The surface covered by this minibinder, on a bacterial cytoplasmic protein, ran across several helices and adjoining strands and loops. Nonpolar side chains formed much of it, with charged and polar groups around them.

Target sequence: MASVSQSASLANIAAYLKHTHACDEQTALKEAREVMHNLVSMRQKGFITGWYFDEQGHLELLPSDAILKRILLDDD

Starting binder: SDEEERERIKRRLRIYTGSVRDKLSDKDKKEFDKIIDEFGDKLFEKLKSGKIEDPYIYMVIAAVALRAQKKPSIEALKKIIAKVIKLMQ

The two are predicted to dock like this:
Amino acid sequence: MASVSQSASLANIAAYLKHTHACDEQTALKEAREVMHNLVSMRQKGFITGWYFDEQGHLELLPSDAILKRILLDDD
Amino acid sequence: SDEEERERIKRRLRIYTGSVRDKLSDKDKKEFDKIIDEFGDKLFEKLKSGKIEDPYIYMVIAAVALRAQKKPSIEALKKIIAKVIKLMQ
Repeated sequence: MASVSQSASLANIAAYLKHTHACDEQTALKEAREVMHNLVSMRQKGFITGWYFDEQGHLELLPSDAILKRILLDDD
Repeated sequence: SDEEERERIKRRLRIYTGSVRDKLSDKDKKEFDKIIDEFGDKLFEKLKSGKIEDPYIYMVIAAVALRAQKKPSIEALKKIIAKVIKLMQ
């Protein structure tokens, strides 16, 4: 598995933000640090198991089974 | 400031939902953006009123639920957001 999106490094997140939000590199790096902290926190709390950037450059969040079951059960 | 936090919430929401947005037609992208903007406003208002402590939890729940949909659509977005709003009550 090799792509810029697989490890979701700080630089990868910053590049995504520059592309999608048309911001300068300093702003993109600051936002990327905040995003990374949020995703680490969400993983620690059990909402996601990880995240990555796909080949198209989109941030993908990997849901935990527990969260999917809770959402689906409430819907049904 | 309140305005900065509101925009931070909306920006983060767009970041977490962007992959689903990109799969939509240009027409639906515009509707998606409107719905996401309104959801961001709701998250901010709930945060400021003290009804929630962490808006980012609800963003992540919405994003992963949208990703789990077999086919991304405006209808799926509306249903998921309505469900997440019920979780905030």

The binder's first helix lay against target residues including H21, E31, V35, N38 and H58. Its third helix covered the target's M42, F47, L61, P63 and I71, and its fourth reached the acidic tail. All structures and binding outcomes here came from computation, and none was measured. Each candidate was made from, and compared with, the best design so far, called the parent.

## Candidate 1: L87I

Binder L87, in the fourth helix, had no lasting contact with the target. With L87I, predicted binding was essentially unchanged, and the starting design remained the parent. Isoleucine made no lasting contact either, so this exchange of similar side chains probably mattered little to the interface.

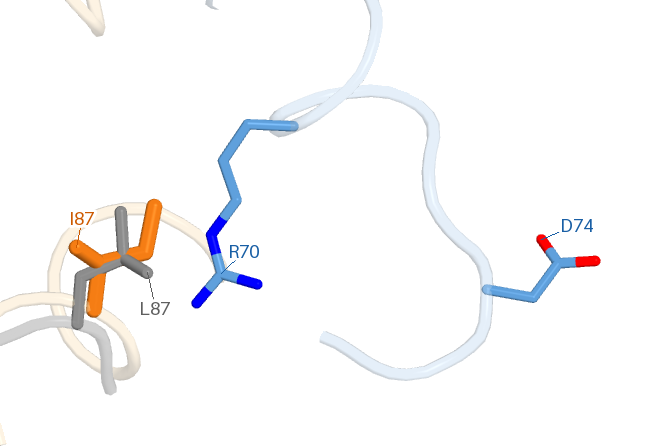
L87I near target R70 and D74, with the old side chain in gray, the new one in orange and target residues in blue. Each close-up shows one of several predicted models, with close polar atoms joined by dashes; the text counts only contacts that most of the models share.

## Candidate 2: R11L

R11, in the binder's first helix, lay against target E31 and formed a salt bridge with it. R11L came out level by the score and was not kept. Leucine touched target E31 and H21, and binder R14 also reached H21. The added packing may have offset the lost charge pair.

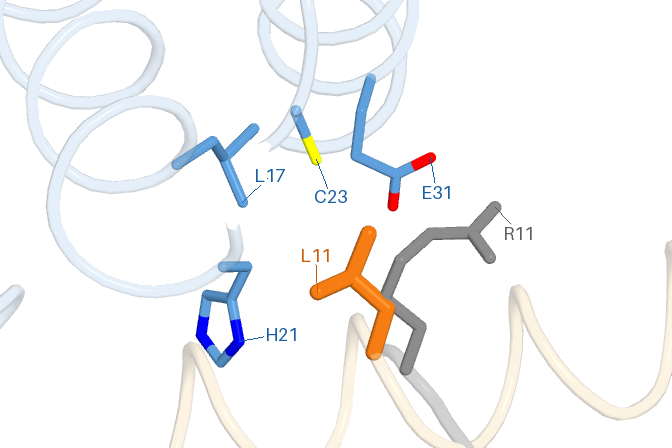
R11L with target L17, H21, C23 and E31.

## Candidate 3: Y56R

Y56, in the binder's third helix, rested on target N38. Y56R left the modelled interface about as good as before, and the parent stayed. Arginine hydrogen-bonded to target N38 and S41 and lay against M42 and F47. It also brought a positive charge close to target K45, which may have cancelled those gains.

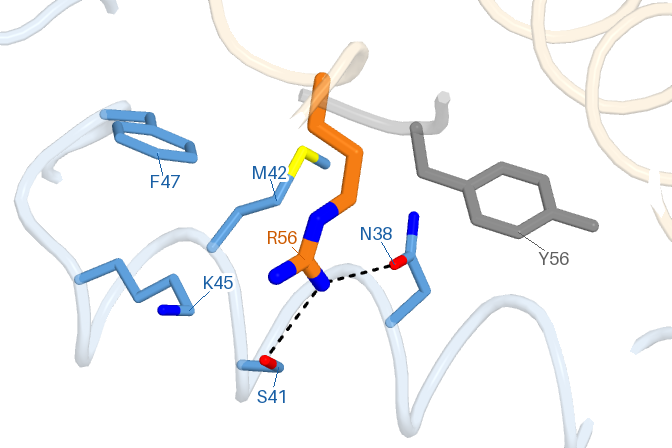
Y56R with target N38, S41, M42, K45 and F47.

## Candidate 4: Y16H

Binder Y16, in the first helix, hydrogen-bonded to target N38 and leaned on L39 and L59. The Y16H candidate was predicted to bind about as tightly as the parent and was set aside. The smaller histidine only grazed target L39, L59 and L61, but binder R12 picked up a hydrogen bond to N38, perhaps compensating.

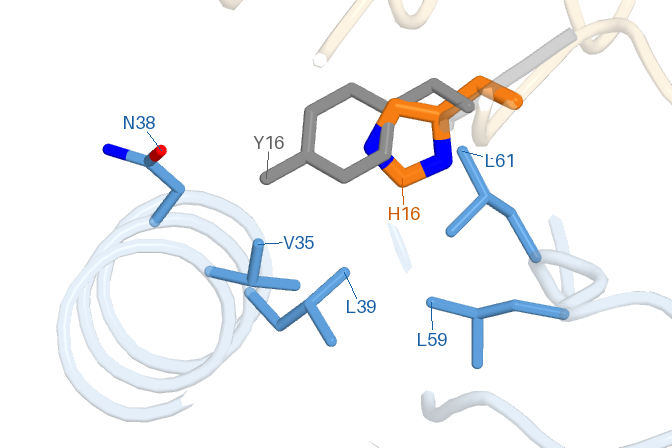
Y16H with target V35, N38, L39, L59 and L61.

## Candidate 5: G18S/D22T

In the binder's first helix, G18 only brushed the target's Y16 and H58, while D22 touched H58 and hydrogen-bonded to it. G18S/D22T made no clear difference by the score, and neither change was kept. Serine now supplied a hydrogen bond to H58, while threonine retained only the packing. The bond had in effect moved along the helix, plausibly an even trade.

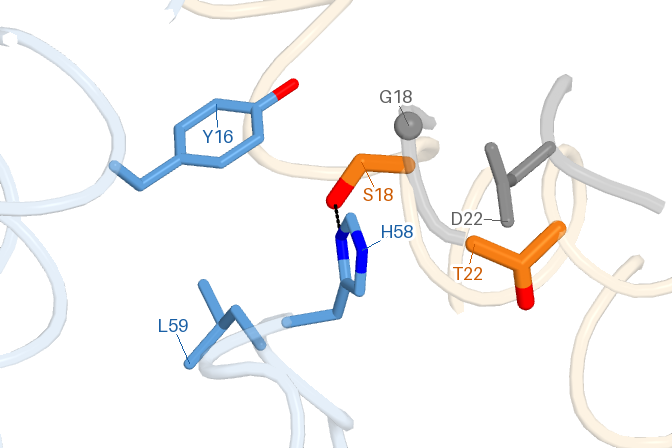
G18S/D22T with target Y16, H58 and L59.

## Candidate 6: I61L

Binder I61, in the third helix, sat against target F47 and I71. The modelled interface held steady with I61L, so the parent remained. Leucine kept F47 and exchanged I71 for target I67, suggesting that this nonpolar patch accepted either shape.

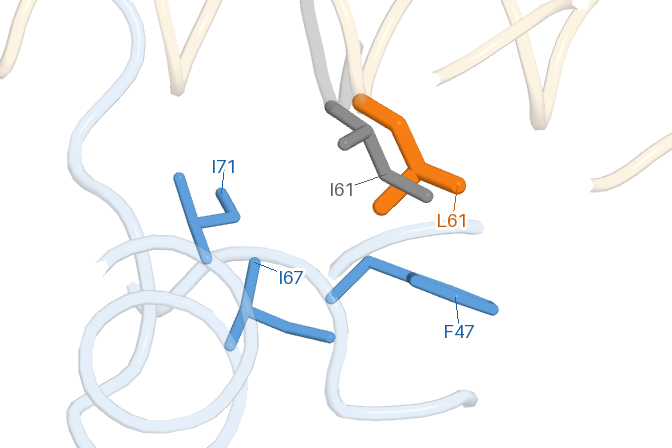
I61L with target F47, I67 and I71.

## Candidate 7: K83R

K83, in the binder's fourth helix, hydrogen-bonded to the backbone of target I71 and lay along D74 and D75. K83R was neither superior nor inferior by the score and was dropped. Arginine bonded to the backbone of both I71 and D74 and formed a salt bridge with target D76. Such exposed pairings compete with water, which may be why they added so little.

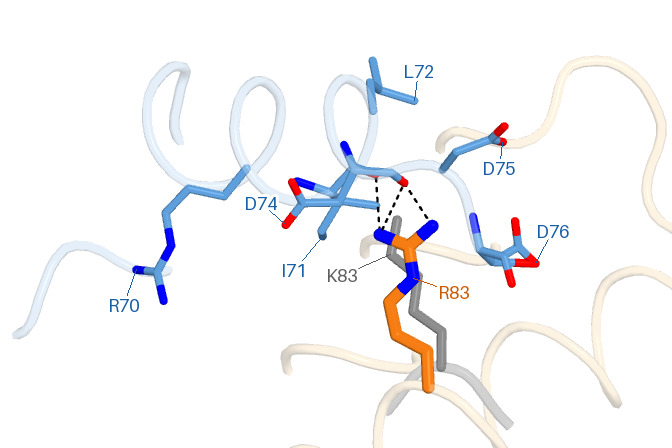
K83R with target I71, D74, D75 and D76.

## Candidate 8: I15F

Binder I15, in the first helix, fitted against target L17 and H21. I15F was predicted to bind more weakly and was rejected. The ring reached the target's I13, Y16, L17, V35 and L59 but gave up H21, and binder R11 no longer lay against target E31. Despite its wider reach, phenylalanine may have been too bulky to let the helix settle.

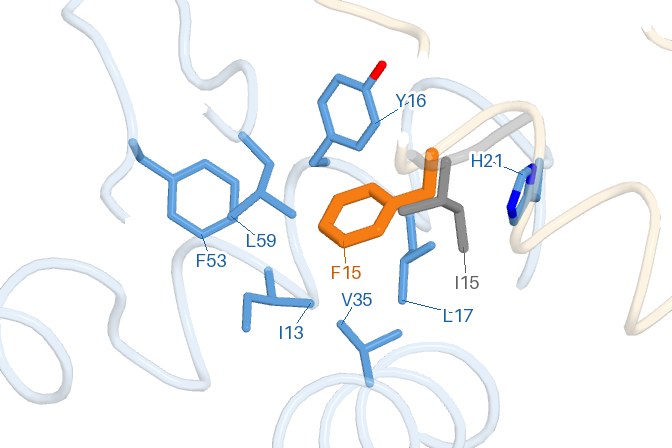
I15F with target I13, Y16, L17, H21, V35 and L59.

## Candidate 9: R12L/G18W

In the binder's first helix, R12 formed salt bridges with target E31 and E34 and touched V35, while G18 skimmed the target's Y16 and H58. With R12L/G18W the modelled interface improved greatly, and this candidate became the parent.

Leucine lay on target V35 and N38, and tryptophan spread over the target's Y16, T20 and H21. Elsewhere, binder Y16 and Y56 gained contact with target M42, and binder D54 with target F47, although some third-helix contacts were lost. Burying more nonpolar surface probably outweighed the loss of the salt bridges. Neither change was tried alone, so the credit belonged to the pair.

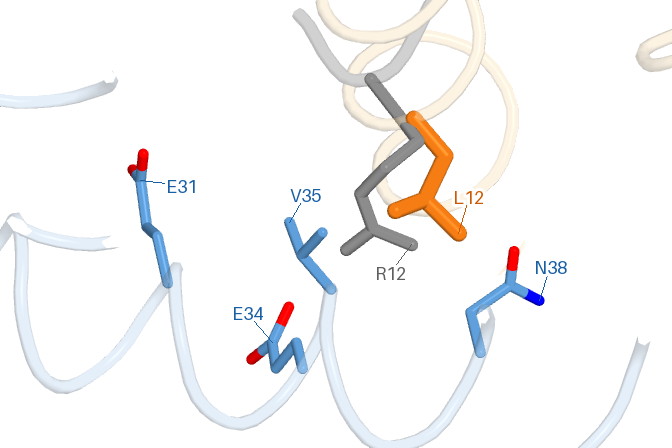
R12L with target E31, E34, V35 and N38.

## Candidate 10: Y56K/I57D

In the parent's third helix, Y56 touched target N38, M42 and F47, and I57 touched F47 and I67. Y56K/I57D was far inferior by the score and was discarded. Lysine retained only N38. Aspartate formed a salt bridge with target K45 but also sat against M42 and F47, and binder L12 lost its hold on target V35 and N38. Placing charged groups over a nonpolar patch was a likely cost, though the two changes could not be separated.

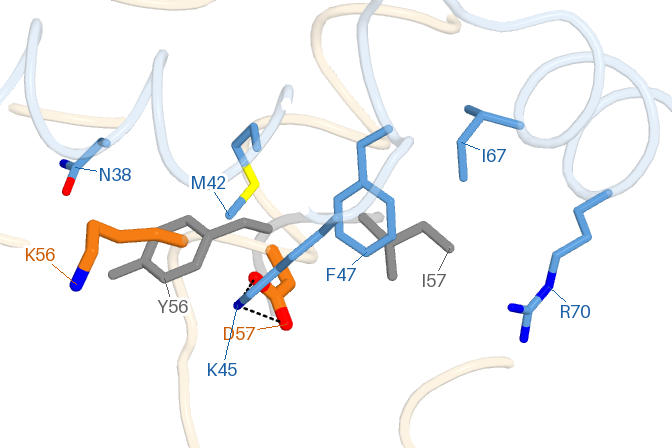
Y56K/I57D with target N38, M42, K45, F47 and I67.

## Candidate 11: S19L/V60M

Binder S19, in the first helix, touched target H58 and hydrogen-bonded to E60. Binder V60, in the third, nestled against target M42 and I48. S19L/V60M was predicted to bind much more weakly, and the parent stayed.

Leucine kept H58 but could not form the hydrogen bond. Methionine extended to target L61 and I67 as well, while binder Y16 lost target M42 and L61, and binder D54 lost target F47. The missing bond, crowding by methionine, or both could have been responsible.

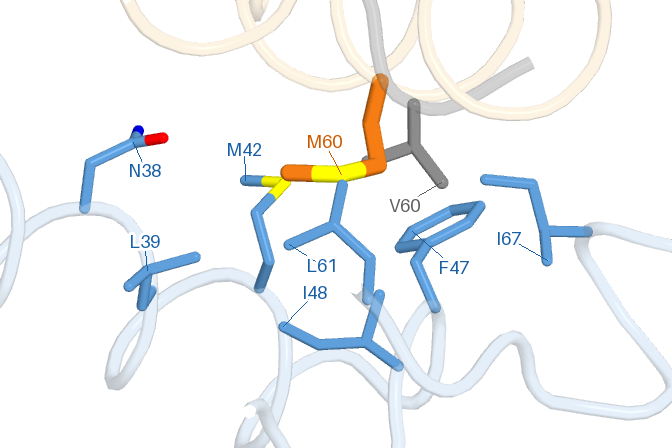
V60M with target L39, M42, F47, I48, L61 and I67.

## Candidate 12: V64I/K83L

V64, in the binder's third helix, rested on target P63 and I71. Binder K83, in this parent, only skimmed target D74 and D76. The modelled interface deteriorated sharply with V64I/K83L, and both changes were dropped.

Isoleucine added target L61, and leucine merely grazed D74. Binder Y16 lost target M42, binder D54 lost target F47, and the bond from binder S19 to target E60 disappeared. Extra bulk at 64 may have shifted the binder, but removing a positive charge beside the acidic tail could also have contributed.

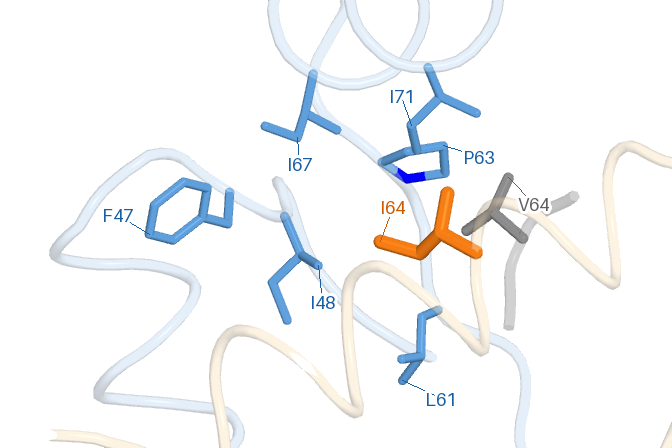
V64I with target I48, L61, P63, I67 and I71.

## Candidate 13: S19L/V60I

Binder S19 touched target H58 and hydrogen-bonded to E60, while binder V60 met target M42 and I48. By the score, S19L/V60I was far inferior, so the parent was retained. The binder could not be placed reliably on the target, leaving no new contacts to interpret. As in candidate 11, a hydroxyl was removed and position 60 enlarged, and either might have spoiled the fit.

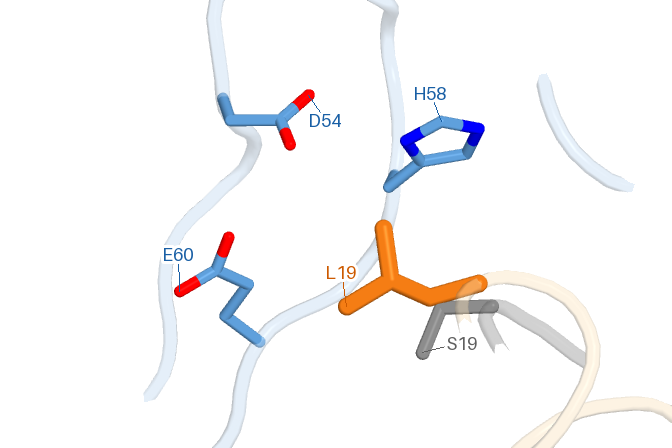
S19L with target D54, H58 and E60.

## Candidate 14: K70P

Binder K70 lay in the loop between the third and fourth helices, without any persistent target contact. K70P was predicted to bind more tightly and became the parent, carrying R12L/G18W with it. Proline did not engage the target either, so contacts did not explain the gain. Its ring restricts the backbone and may have steadied the loop.

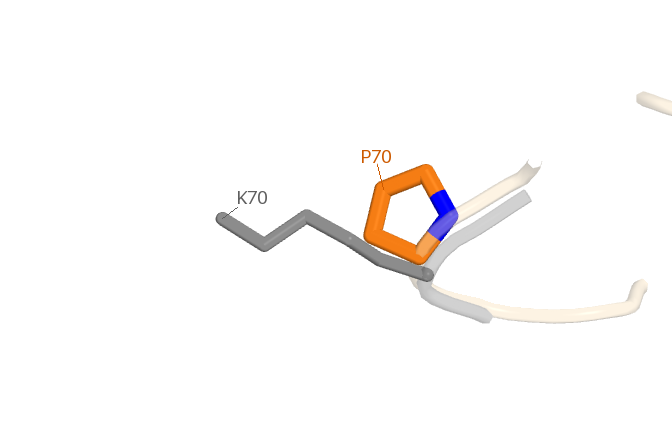
K70P, with no target residue near enough to be drawn.

## Candidate 15: W18Y

Binder W18 lay over target T20 and H21 in this parent. W18Y left predicted binding much the same and was not adopted. Tyrosine kept T20 and touched target H58 in place of H21, suggesting that either aromatic ring could cover this area.

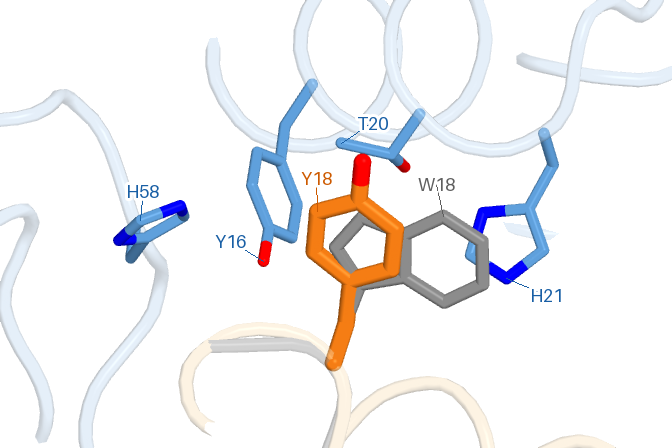
W18Y with target Y16, T20, H21 and H58.

## Candidate 16: V60M

Binder V60 still sat against target M42 and I48. With V60M alone, the modelled interface deteriorated greatly, and the parent stayed.

Methionine touched the same residues, and binder I57 and A65 gained contact with target M42 and I71, respectively. However, the links from binder Y16 to target M42, S19 to E60 and D54 to F47 were all lost. The longer side chain probably pushed the surfaces out of register. This change might therefore have sufficed to explain candidate 11, leaving the effect of S19L unresolved.

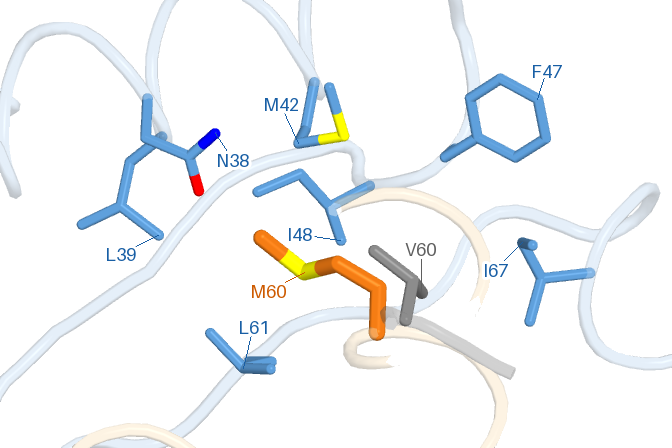
V60M with target L39, M42, F47, I48, L61 and I67.

## Candidate 17: I57L

I57, in the binder's third helix, touched target F47 and I67. I57L was on a par with the parent by the score and was not kept. Leucine lost I67 but still covered F47, which was apparently enough.

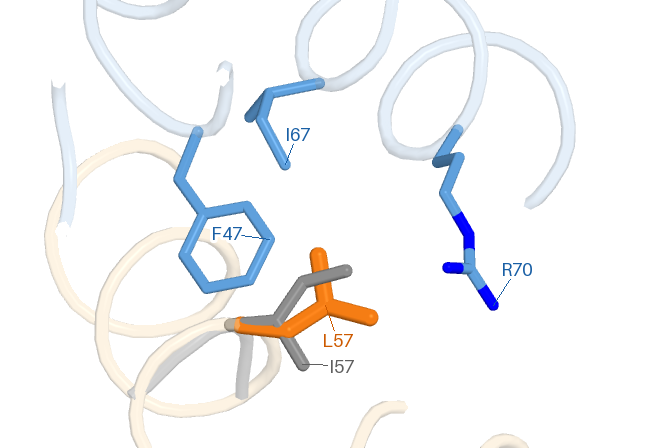
I57L with target F47, I67 and R70.

## The best design and what the target favored

The overall best was candidate 14, carrying R12L/G18W/K70P. It was predicted to bind far more tightly than the starting design, with a confidently modelled interface.

Final binder: SDEEERERIKRLLRIYTWSVRDKLSDKDKKEFDKIIDEFGDKLFEKLKSGKIEDPYIYMVIAAVALRAQPKPSIEALKKIIAKVIKLMQ

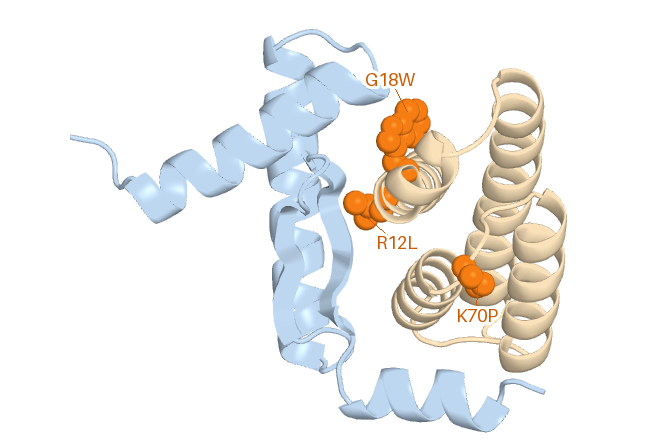
The final complex, with the target in pale blue, the binder in pale orange and side chains that differ from the start as orange spheres.

On the binder's first helix, the predictions favored leucine at 12 against target V35 and N38, together with an aromatic side chain at 18 beside target T20. Isoleucine suited 15 better than phenylalanine. Binder Y16 bridged target N38 and the nonpolar L39, M42, L59 and L61, although histidine was tolerated in the starting design.

On the third helix, they favored a close nonpolar fit: valine at 60 against target M42 and I48, isoleucine or leucine at 57 and 61, and the original valine at 64. Proline was preferred at 70 in the following loop. Around this core, the best design kept binder R8 and R11 by target E34 and E31, S19 and R67 by E60, D22 by H58, D54 by K45, and K83 by the acidic tail.

The clearest single change to avoid was methionine at 60. The predictions also disfavored charging both 56 and 57, and enlarging 60 or 64 while replacing S19 or K83, respectively, with leucine. Overall, they favored covering the target's available nonpolar surface while keeping side chains compact where the two proteins already met closely.